The starting design is a nanobody that rests its CDR1 and CDR3 loops against a bacterial RelE/StbE replicon stabilization toxin, on a surface formed by helices and a strand.

Target: MSYELAFLDEALKEWRKLDSTMRDQFKAKLAERLENPNIPSARLHGAKERYKIKLRSAGYRLVYEVRDLELLVLVVAVGKRERNEIYKTAARRKAD

Starting nanobody: EVQLVESGGGLVQAGGSLRLSCVASGIGYIRYEEAWYRQPPGNERDWVATIKNRILKYADSVKGRFTVSRDNAKNTLYLQMNSLEPEDTATYYCWDLLDQIWGQGTLVTVSS

Co-folded model of the target and the binder:
């Protein structure tokens, strides 16, 4: 019961800017999350069904939203954590 | 690293059909947005069809004749091409968005 992956357009633009090492690391973690995306320790505080993936050594974050009824993992934002800007950016993005 | 390998190309008469396959392999492959493109001889690579989020989109020139499908268990993308015309002659490539890679291409030649 794997979830399907989707991207908001803005998040896809950010994904395209990643180098291949970052993309590979995020893909490995996304593959795990697509099997079990509702990981409590990754949940964003105060967010409806939104979670993070961290690349600790690189300081990069990916924010996704889980839509359980549709079995979707929707990537909302990808970027560096710099002073939590990625999370502010994700909060402004509304999933359709 | 992910690799894409197309197959199924060949010579076919106008009005005929072919099914192209694109097998994805490698560590870290995730299905998301994948597409078929084609490059007619001496021309640029043109978009043909995309599968994204269970949504299928087609170039106007192939609508009603071409169908994209995917077998997730085999990591294989298909292009069913029916009612082929000489203008469909091209090298057909698959594209994977998340890995930003192309396959090697498979040649389709449609004779009148």
């Amino acid at each position: 019961m794997s979830y399907e992956l989707a991207f908001l357009d803005e998040a896809l633009k950010e994904w395209r800017k990643l180098d291949s090492t970052m993309r590979d690391q995020f893909k490995a973690k996304l593959a795990e999350r697509l099997e079990n995306p509702n990981i409590p320790s990754a949940r964003l505080h105060g967010a409806k069904e939104r979670y993070k993936i961290k690349l600790r050594s690189a300081g990069y974050r990916l924010v996704y939203e889980v839509r359980d009824l549709e079995l979707l993992v929707l990537v909302v934002a990808v970027g560096k954590r710099e002073r939590n800007e990625i999370y502010k950016t994700a909060a402004r993005r509304k999933a359709d | 690293e992910v690799q894409l390998v197309e197959s199924g190309g060949g010579l076919v008469q106008a009005g005929g059909s072919l099914r192209l396959s694109c097998v994805a392999s490698g560590i870290g492959y995730i299905r998301y947005e994948e597409a078929w493109y084609r490059q007619p001889p001496g021309n640029e690579r043109d978009w043909v069809a995309t599968i994204k989020n269970r949504i299928l989109k087609y170039a106007d020139s192939v609508k009603g004749r071409f169908t994209v499908s995917r077998d997730n268990a085999k990591n294989t993308l298909y292009l069913q091409m029916n009612s082929l015309e000489p203008e469909d002659t091209a090298t057909y490539y698959c594209w994977d968005l998340l890995d930003q890679i192309w396959g090697q291409g498979t040649l389709v030649t449609v004779s009148s």

All structures here are models, and every effect on binding is predicted from them rather than measured. Numbering runs sequentially along each chain, without an antibody scheme.

In CDR1, the binder's I30 lies against target K27, L30 and A31, while Y32 covers strand residues L5, A6 and F7 and hydrogen-bonds to the F7 backbone. In CDR3, L97 touches target L12, and L98 meets F7 and W15, with its backbone hydrogen-bonded to W15. Binder D99 forms a salt bridge with K27, close to the like charge of target D24, and Q100 hydrogen-bonds to target R23. Each variant is built on and compared with the baseline, the best design so far. Replacements always refer to the binder.

The binder with Q100→Y, in CDR3, is a predicted hit comparable to the baseline. Glutamine both touches and hydrogen-bonds to target R23. Tyrosine gives up that bond but lies against R16 as well as R23, and binder L98 picks up target K27. The gains and the loss may cancel, and Q100 stays.

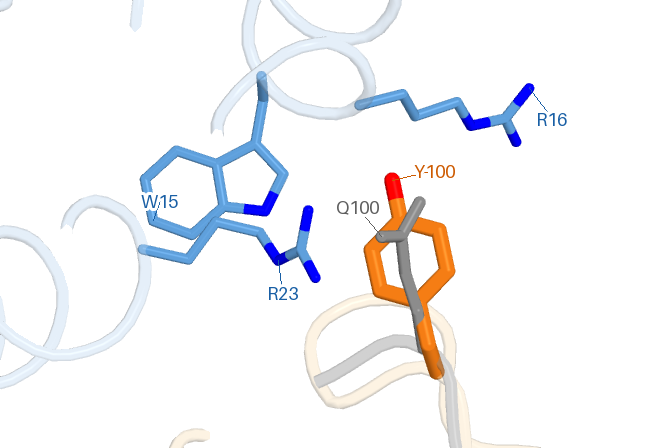
Q100→Y beside target W15, R16 and R23, with the old side chain in gray, the new one in orange and target residues in blue. Only one of the repeated predictions is pictured each time, with dashes for its possible hydrogen bonds; the text counts only contacts that most of the models share.

Predicted binding after N53→L, in CDR2, is on par with the baseline. Asparagine only grazes target L5 and A6, whereas leucine settles against target L72. This new hydrophobic contact brings no evident benefit, so the replacement is not kept.

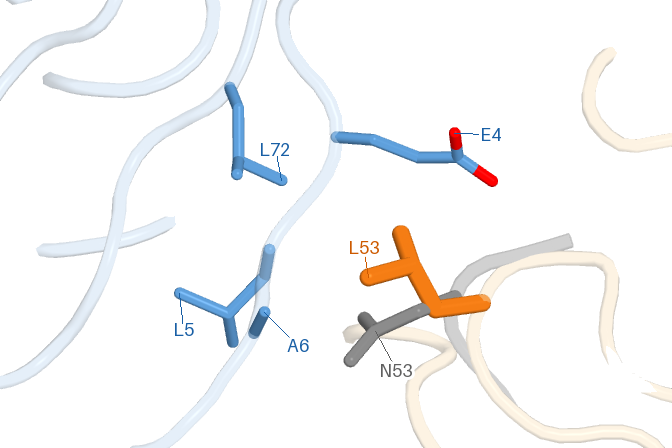
N53→L with target E4, L5, A6 and L72.

Relative to the baseline, Y32→F in CDR1 strengthens the modelled association. Removing the hydroxyl costs the hydrogen bond to the target's F7 backbone, but the ring keeps L5, A6 and F7 and adds L12. Elsewhere, binder L98 gains target L5 and K27, and the backbone of binder G28 hydrogen-bonds to K27. A purely nonpolar ring probably seats better in this hydrophobic patch, so a hydrogen bond is not always worth preserving. F32 enters the baseline.

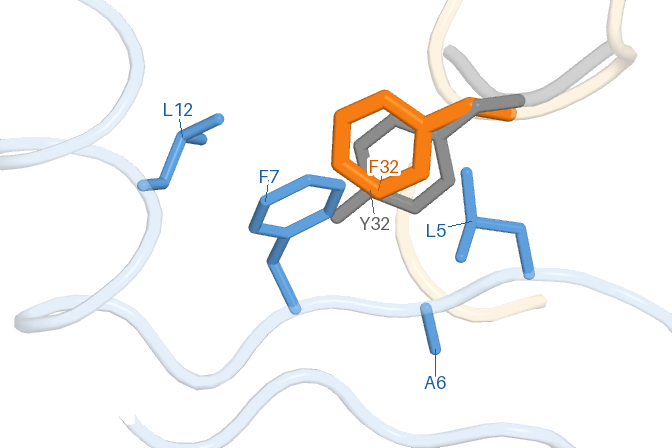
Y32→F with target L5, A6, F7 and L12.

With G28→L, also in CDR1, predicted affinity improves. Glycine offers only its backbone bond to target K27. Leucine retains it and lays a side chain across D24, K27 and A28 on the target helix. The added surface plausibly outweighs the approach of binder E1 to the similarly charged D24. L28 is carried forward alongside F32.

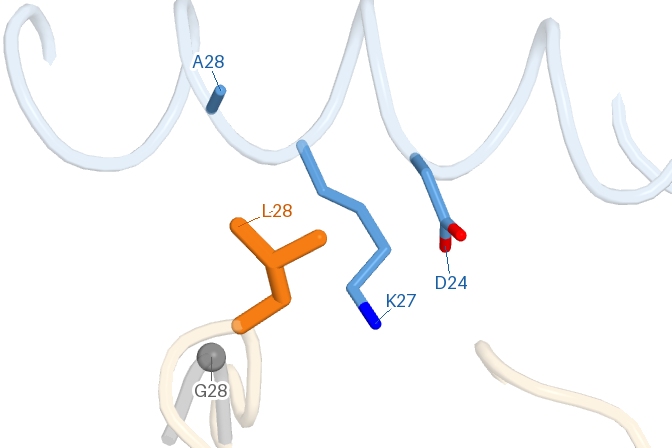
G28→L with target D24, K27 and A28.

L28→M makes predicted binding weaker. Methionine touches only target A28, giving up the packing on D24 and K27 and the backbone bond. Binder E1 no longer sits near D24, but any relief is insufficient. Hydrophobicity alone seems not to be enough here, as the flexible, unbranched chain covers less of the helix. Leucine stays.

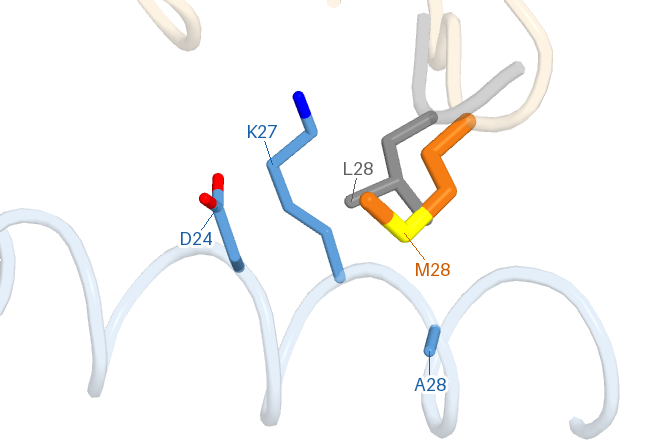
L28→M with target D24, K27 and A28.

The R54→V/Q100→K variant is expected to perform worse than the baseline. In CDR2, valine forfeits the salt bridge from R54 to target E4 and finds no lasting partner. In CDR3, Q100 touches target R16 in this baseline; lysine hydrogen-bonds to the R16 backbone but brings its positive charge against R23. Either the lost bridge or the repulsion could be responsible, and both replacements are dropped.

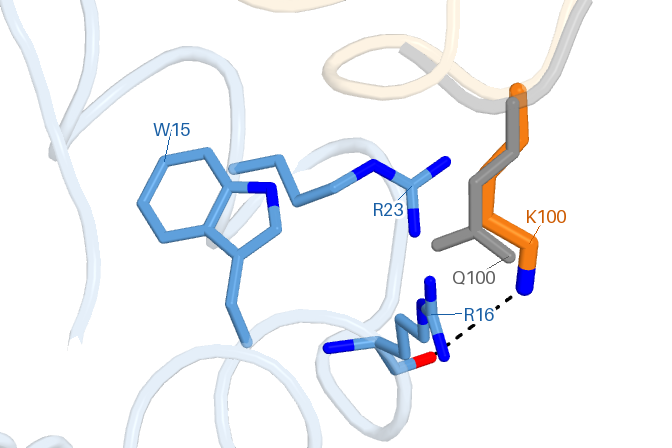
Q100→K with target W15, R16 and R23.

The binder with L28→V is a weaker predicted hit than the baseline. Valine merely brushes target K27, A28 and A31, without leucine's contact with D24 or its backbone bond to K27. It is branched, but one carbon shorter, and probably lacks the reach. L28 remains.

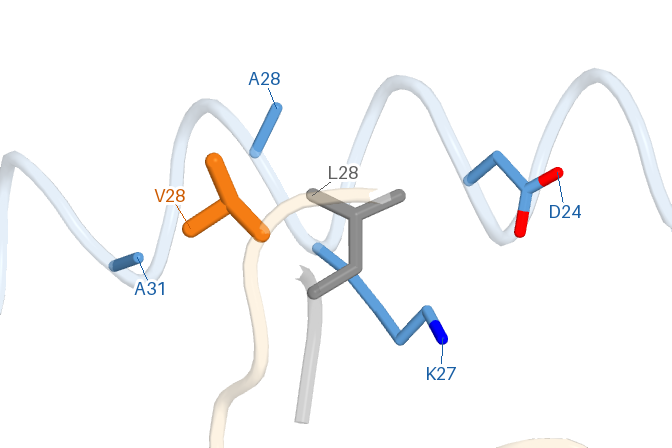
L28→V with target D24, K27, A28 and A31.

Predicted binding after I30→L/F32→W, both in CDR1, is far worse than that of the baseline. Leucine keeps target K27 and A31 but trades L5 for target L30, and binder L98 also loses L5. Tryptophan touches the same residues as phenylalanine. Its larger ring may disturb the fit around L5, but the contacts do not explain so large a drop or divide the blame. Neither replacement is kept.

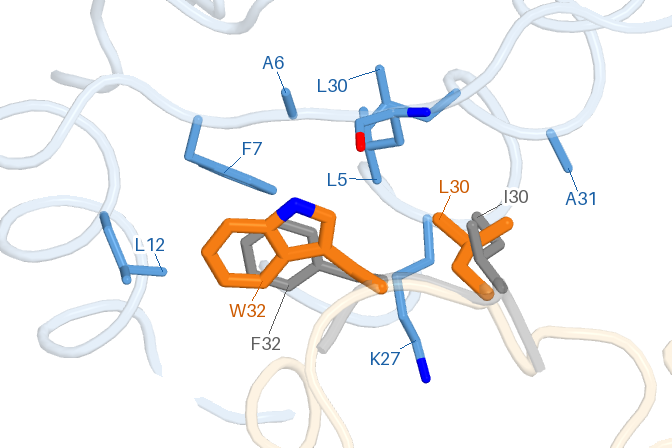
I30→L/F32→W with target L5, A6, F7, L12, K27, L30 and A31.

Relative to the baseline, I30→G/F32→R greatly weakens the modelled association. No reliable placement of the binder emerges, so its new contacts are unknown. Glycine removes the side chain that meets target L5, K27 and A31, while arginine puts a charge where a ring covered L5, A6, F7 and L12. Together they probably dismantle CDR1's hydrophobic anchor, and the baseline stands.

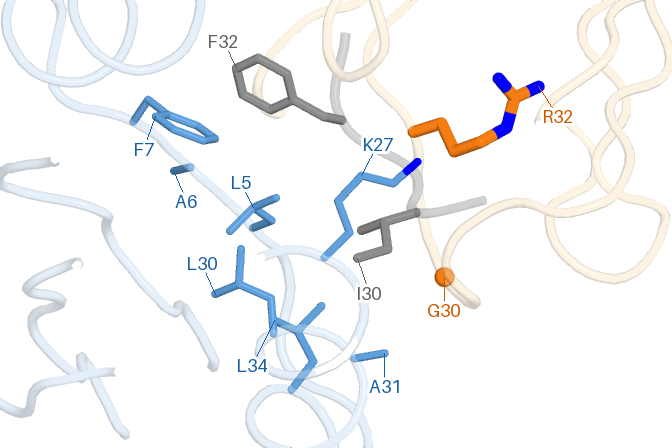
I30→G/F32→R laid onto the baseline's pose, with target L5, A6, F7, K27, L30, A31 and L34.

With L28→Q/F32→W, predicted affinity is sharply reduced. Like methionine, glutamine retains only target A28 and loses the backbone bond to K27, while binder E1 again leaves D24. Tryptophan still meets phenylalanine's partners. Its presence in another large decline makes it suspect, though it is not tested alone. Both replacements are discarded.

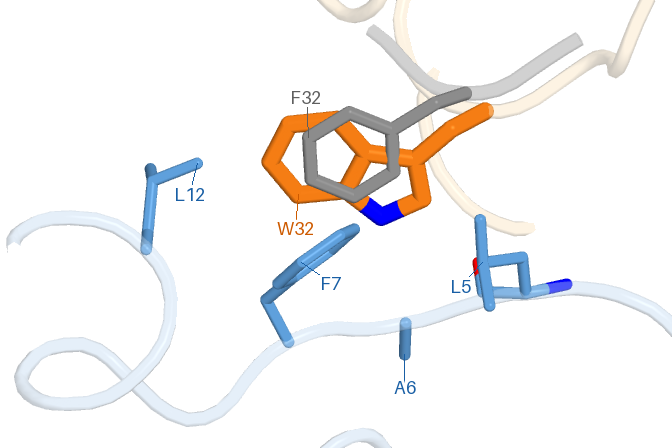
F32→W with target L5, A6, F7 and L12.

I30→V/L98→W makes predicted binding much weaker. The binder shifts on the target. Valine keeps L5 and A31 but exchanges K27 for L34. Tryptophan adds target L30 to leucine's partners, and its backbone bond switches from W15 to K27. Binder L28 gains A31 but loses D24 and its own bond to K27, while binder R31 and N53 make new contacts with the target strand. The bulky ring, the shorter valine or both may force a poorer fit despite these additions. I30 and L98 stay.

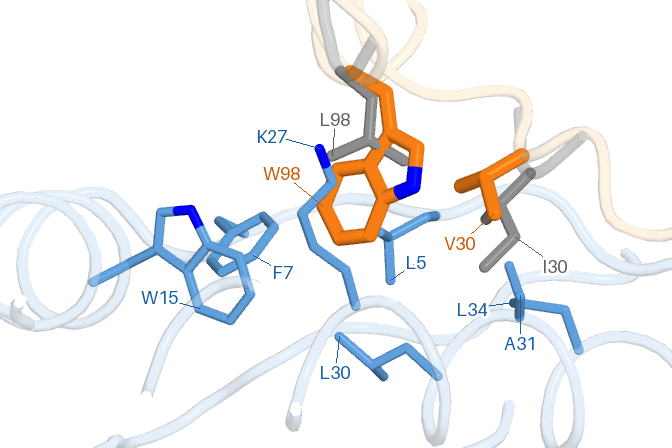
I30→V/L98→W with target L5, F7, W15, K27, L30, A31 and L34, the old binder laid onto the new pose.

The E33→Q/L97→E variant is expected to perform better than the baseline. Position 33, in CDR1, has no persistent target contact before or after. In CDR3, glutamate preserves leucine's contact with target L12 and adds a salt bridge to R16, while the bridge from binder R54 to target E4 disappears. Glutamate suits this border between nonpolar and basic surface, having a short carbon stem and a charged tip. That is a plausible explanation, but neither replacement is isolated, and both enter the baseline.

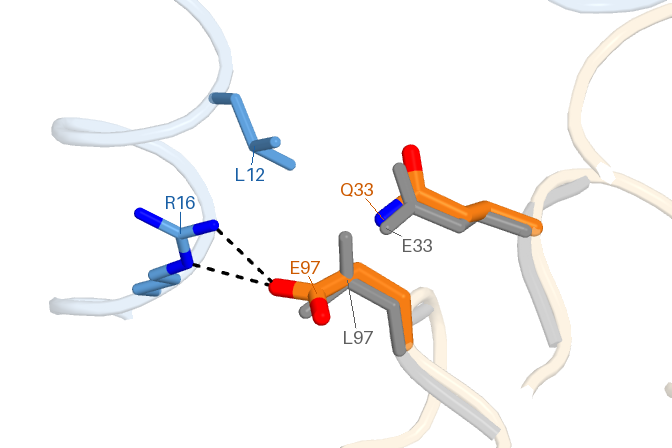
E33→Q/L97→E with target L12 and R16.

The binder with R31→P/K57→N is a predicted hit comparable to the baseline. In CDR1, arginine skims target E4 and L5, and proline only L5. Position 57, in CDR2, stays out of regular contact. Both sites appear peripheral, and although binder R54 regains its bridge to E4, the pair is not adopted.

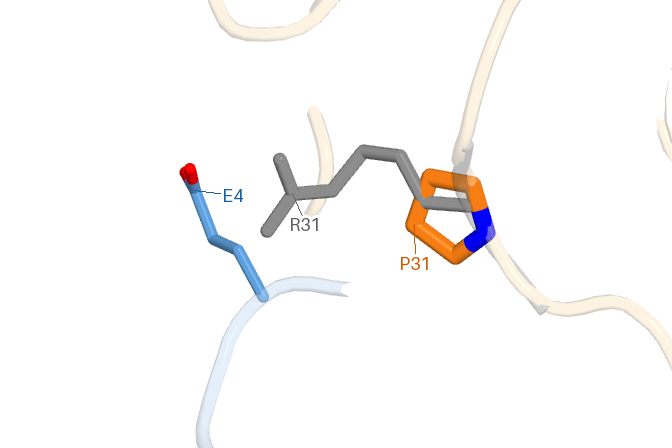
R31→P with target E4.

Predicted binding after L28→I is on par with the baseline. Here leucine lies on target D24 and A28, whereas isoleucine lies on K27 and A28, and both keep the backbone bond to K27. The bridge between binder R54 and target E4 also reappears. Unlike methionine and valine, isoleucine shares both leucine's size and a branched shape, which may let it cover the helix similarly. L28 is retained.

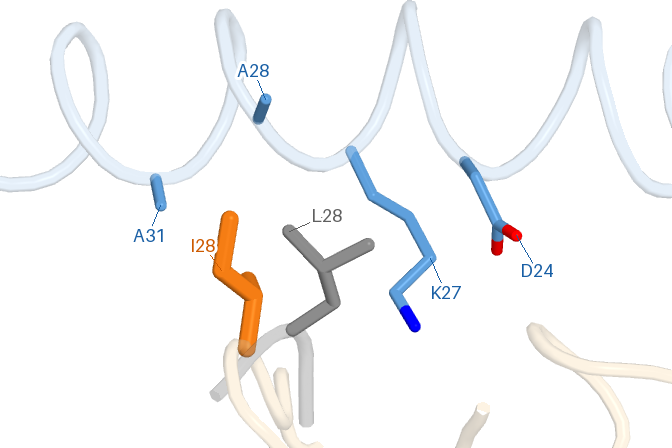
L28→I with target D24, K27, A28 and A31.

R31→P on its own leaves the modelled association essentially unaltered. The faint contact with target E4 goes and that with L5 persists. Arginine's charge seems to contribute little here, and the loop appears to tolerate proline's rigidity. The baseline is unchanged.

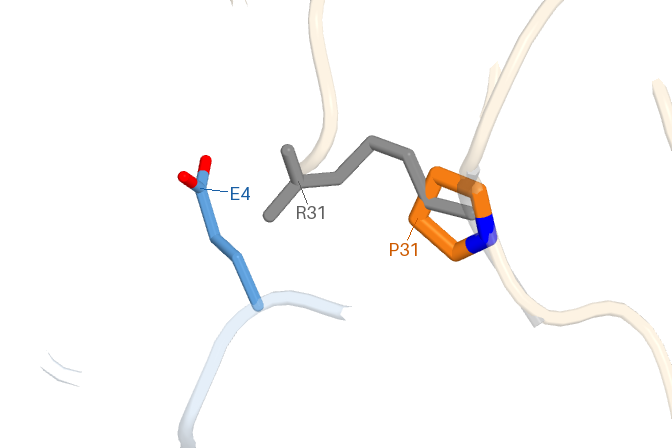
R31→P with target E4.

With R54→L/K57→N, predicted affinity is about the same. Binder R54 only grazes target E4 in this baseline, and neither leucine nor either residue at position 57 holds a contact. These CDR2 side chains therefore look dispensable in this background, and the replacements are not kept.

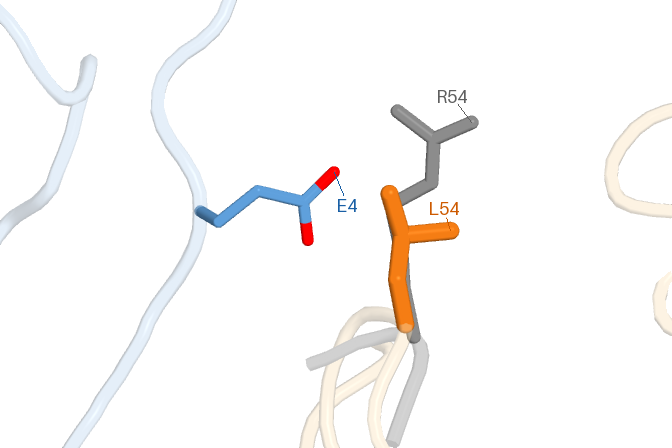
R54→L with target E4.

The best design overall carries G28→L/Y32→F/E33→Q/L97→E. It is predicted to bind far better than the starting nanobody, through a confidently modelled interface.

Final nanobody: EVQLVESGGGLVQAGGSLRLSCVASGILYIRFQEAWYRQPPGNERDWVATIKNRILKYADSVKGRFTVSRDNAKNTLYLQMNSLEPEDTATYYCWDELDQIWGQGTLVTVSS

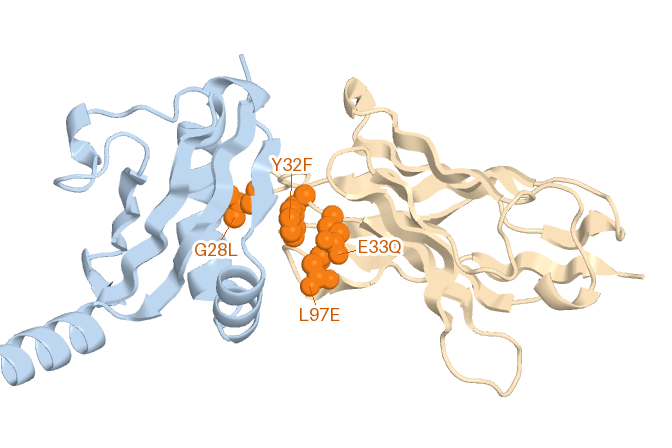
The final complex, with the target in pale blue, the binder in pale orange and side chains that differ from the start as orange spheres.

For this target, the predictions favor a closely fitted hydrophobic core with charged partners at its edge. Binder position 32 does best with phenylalanine over target L5, A6, F7 and L12. It is flanked by I30, against L5, K27 and A31, and L98, against L5, F7, W15 and K27. Position 28 suits leucine or isoleucine along the target helix, with its backbone bonded to K27. At the edge, binder E97, adopted together with Q33, pairs with target R16, and D99 pairs with K27. Position 100 accepts neutral glutamine or tyrosine beside R23, while positions 31, 53, 54 and 57 show little to gain.

The predictions disfavor glycine, valine and methionine at 28. They also warn, through paired replacements only, against glutamine at 28, altering I30, tryptophan at 32 or 98, arginine at 32, and lysine at 100 next to the target's arginines.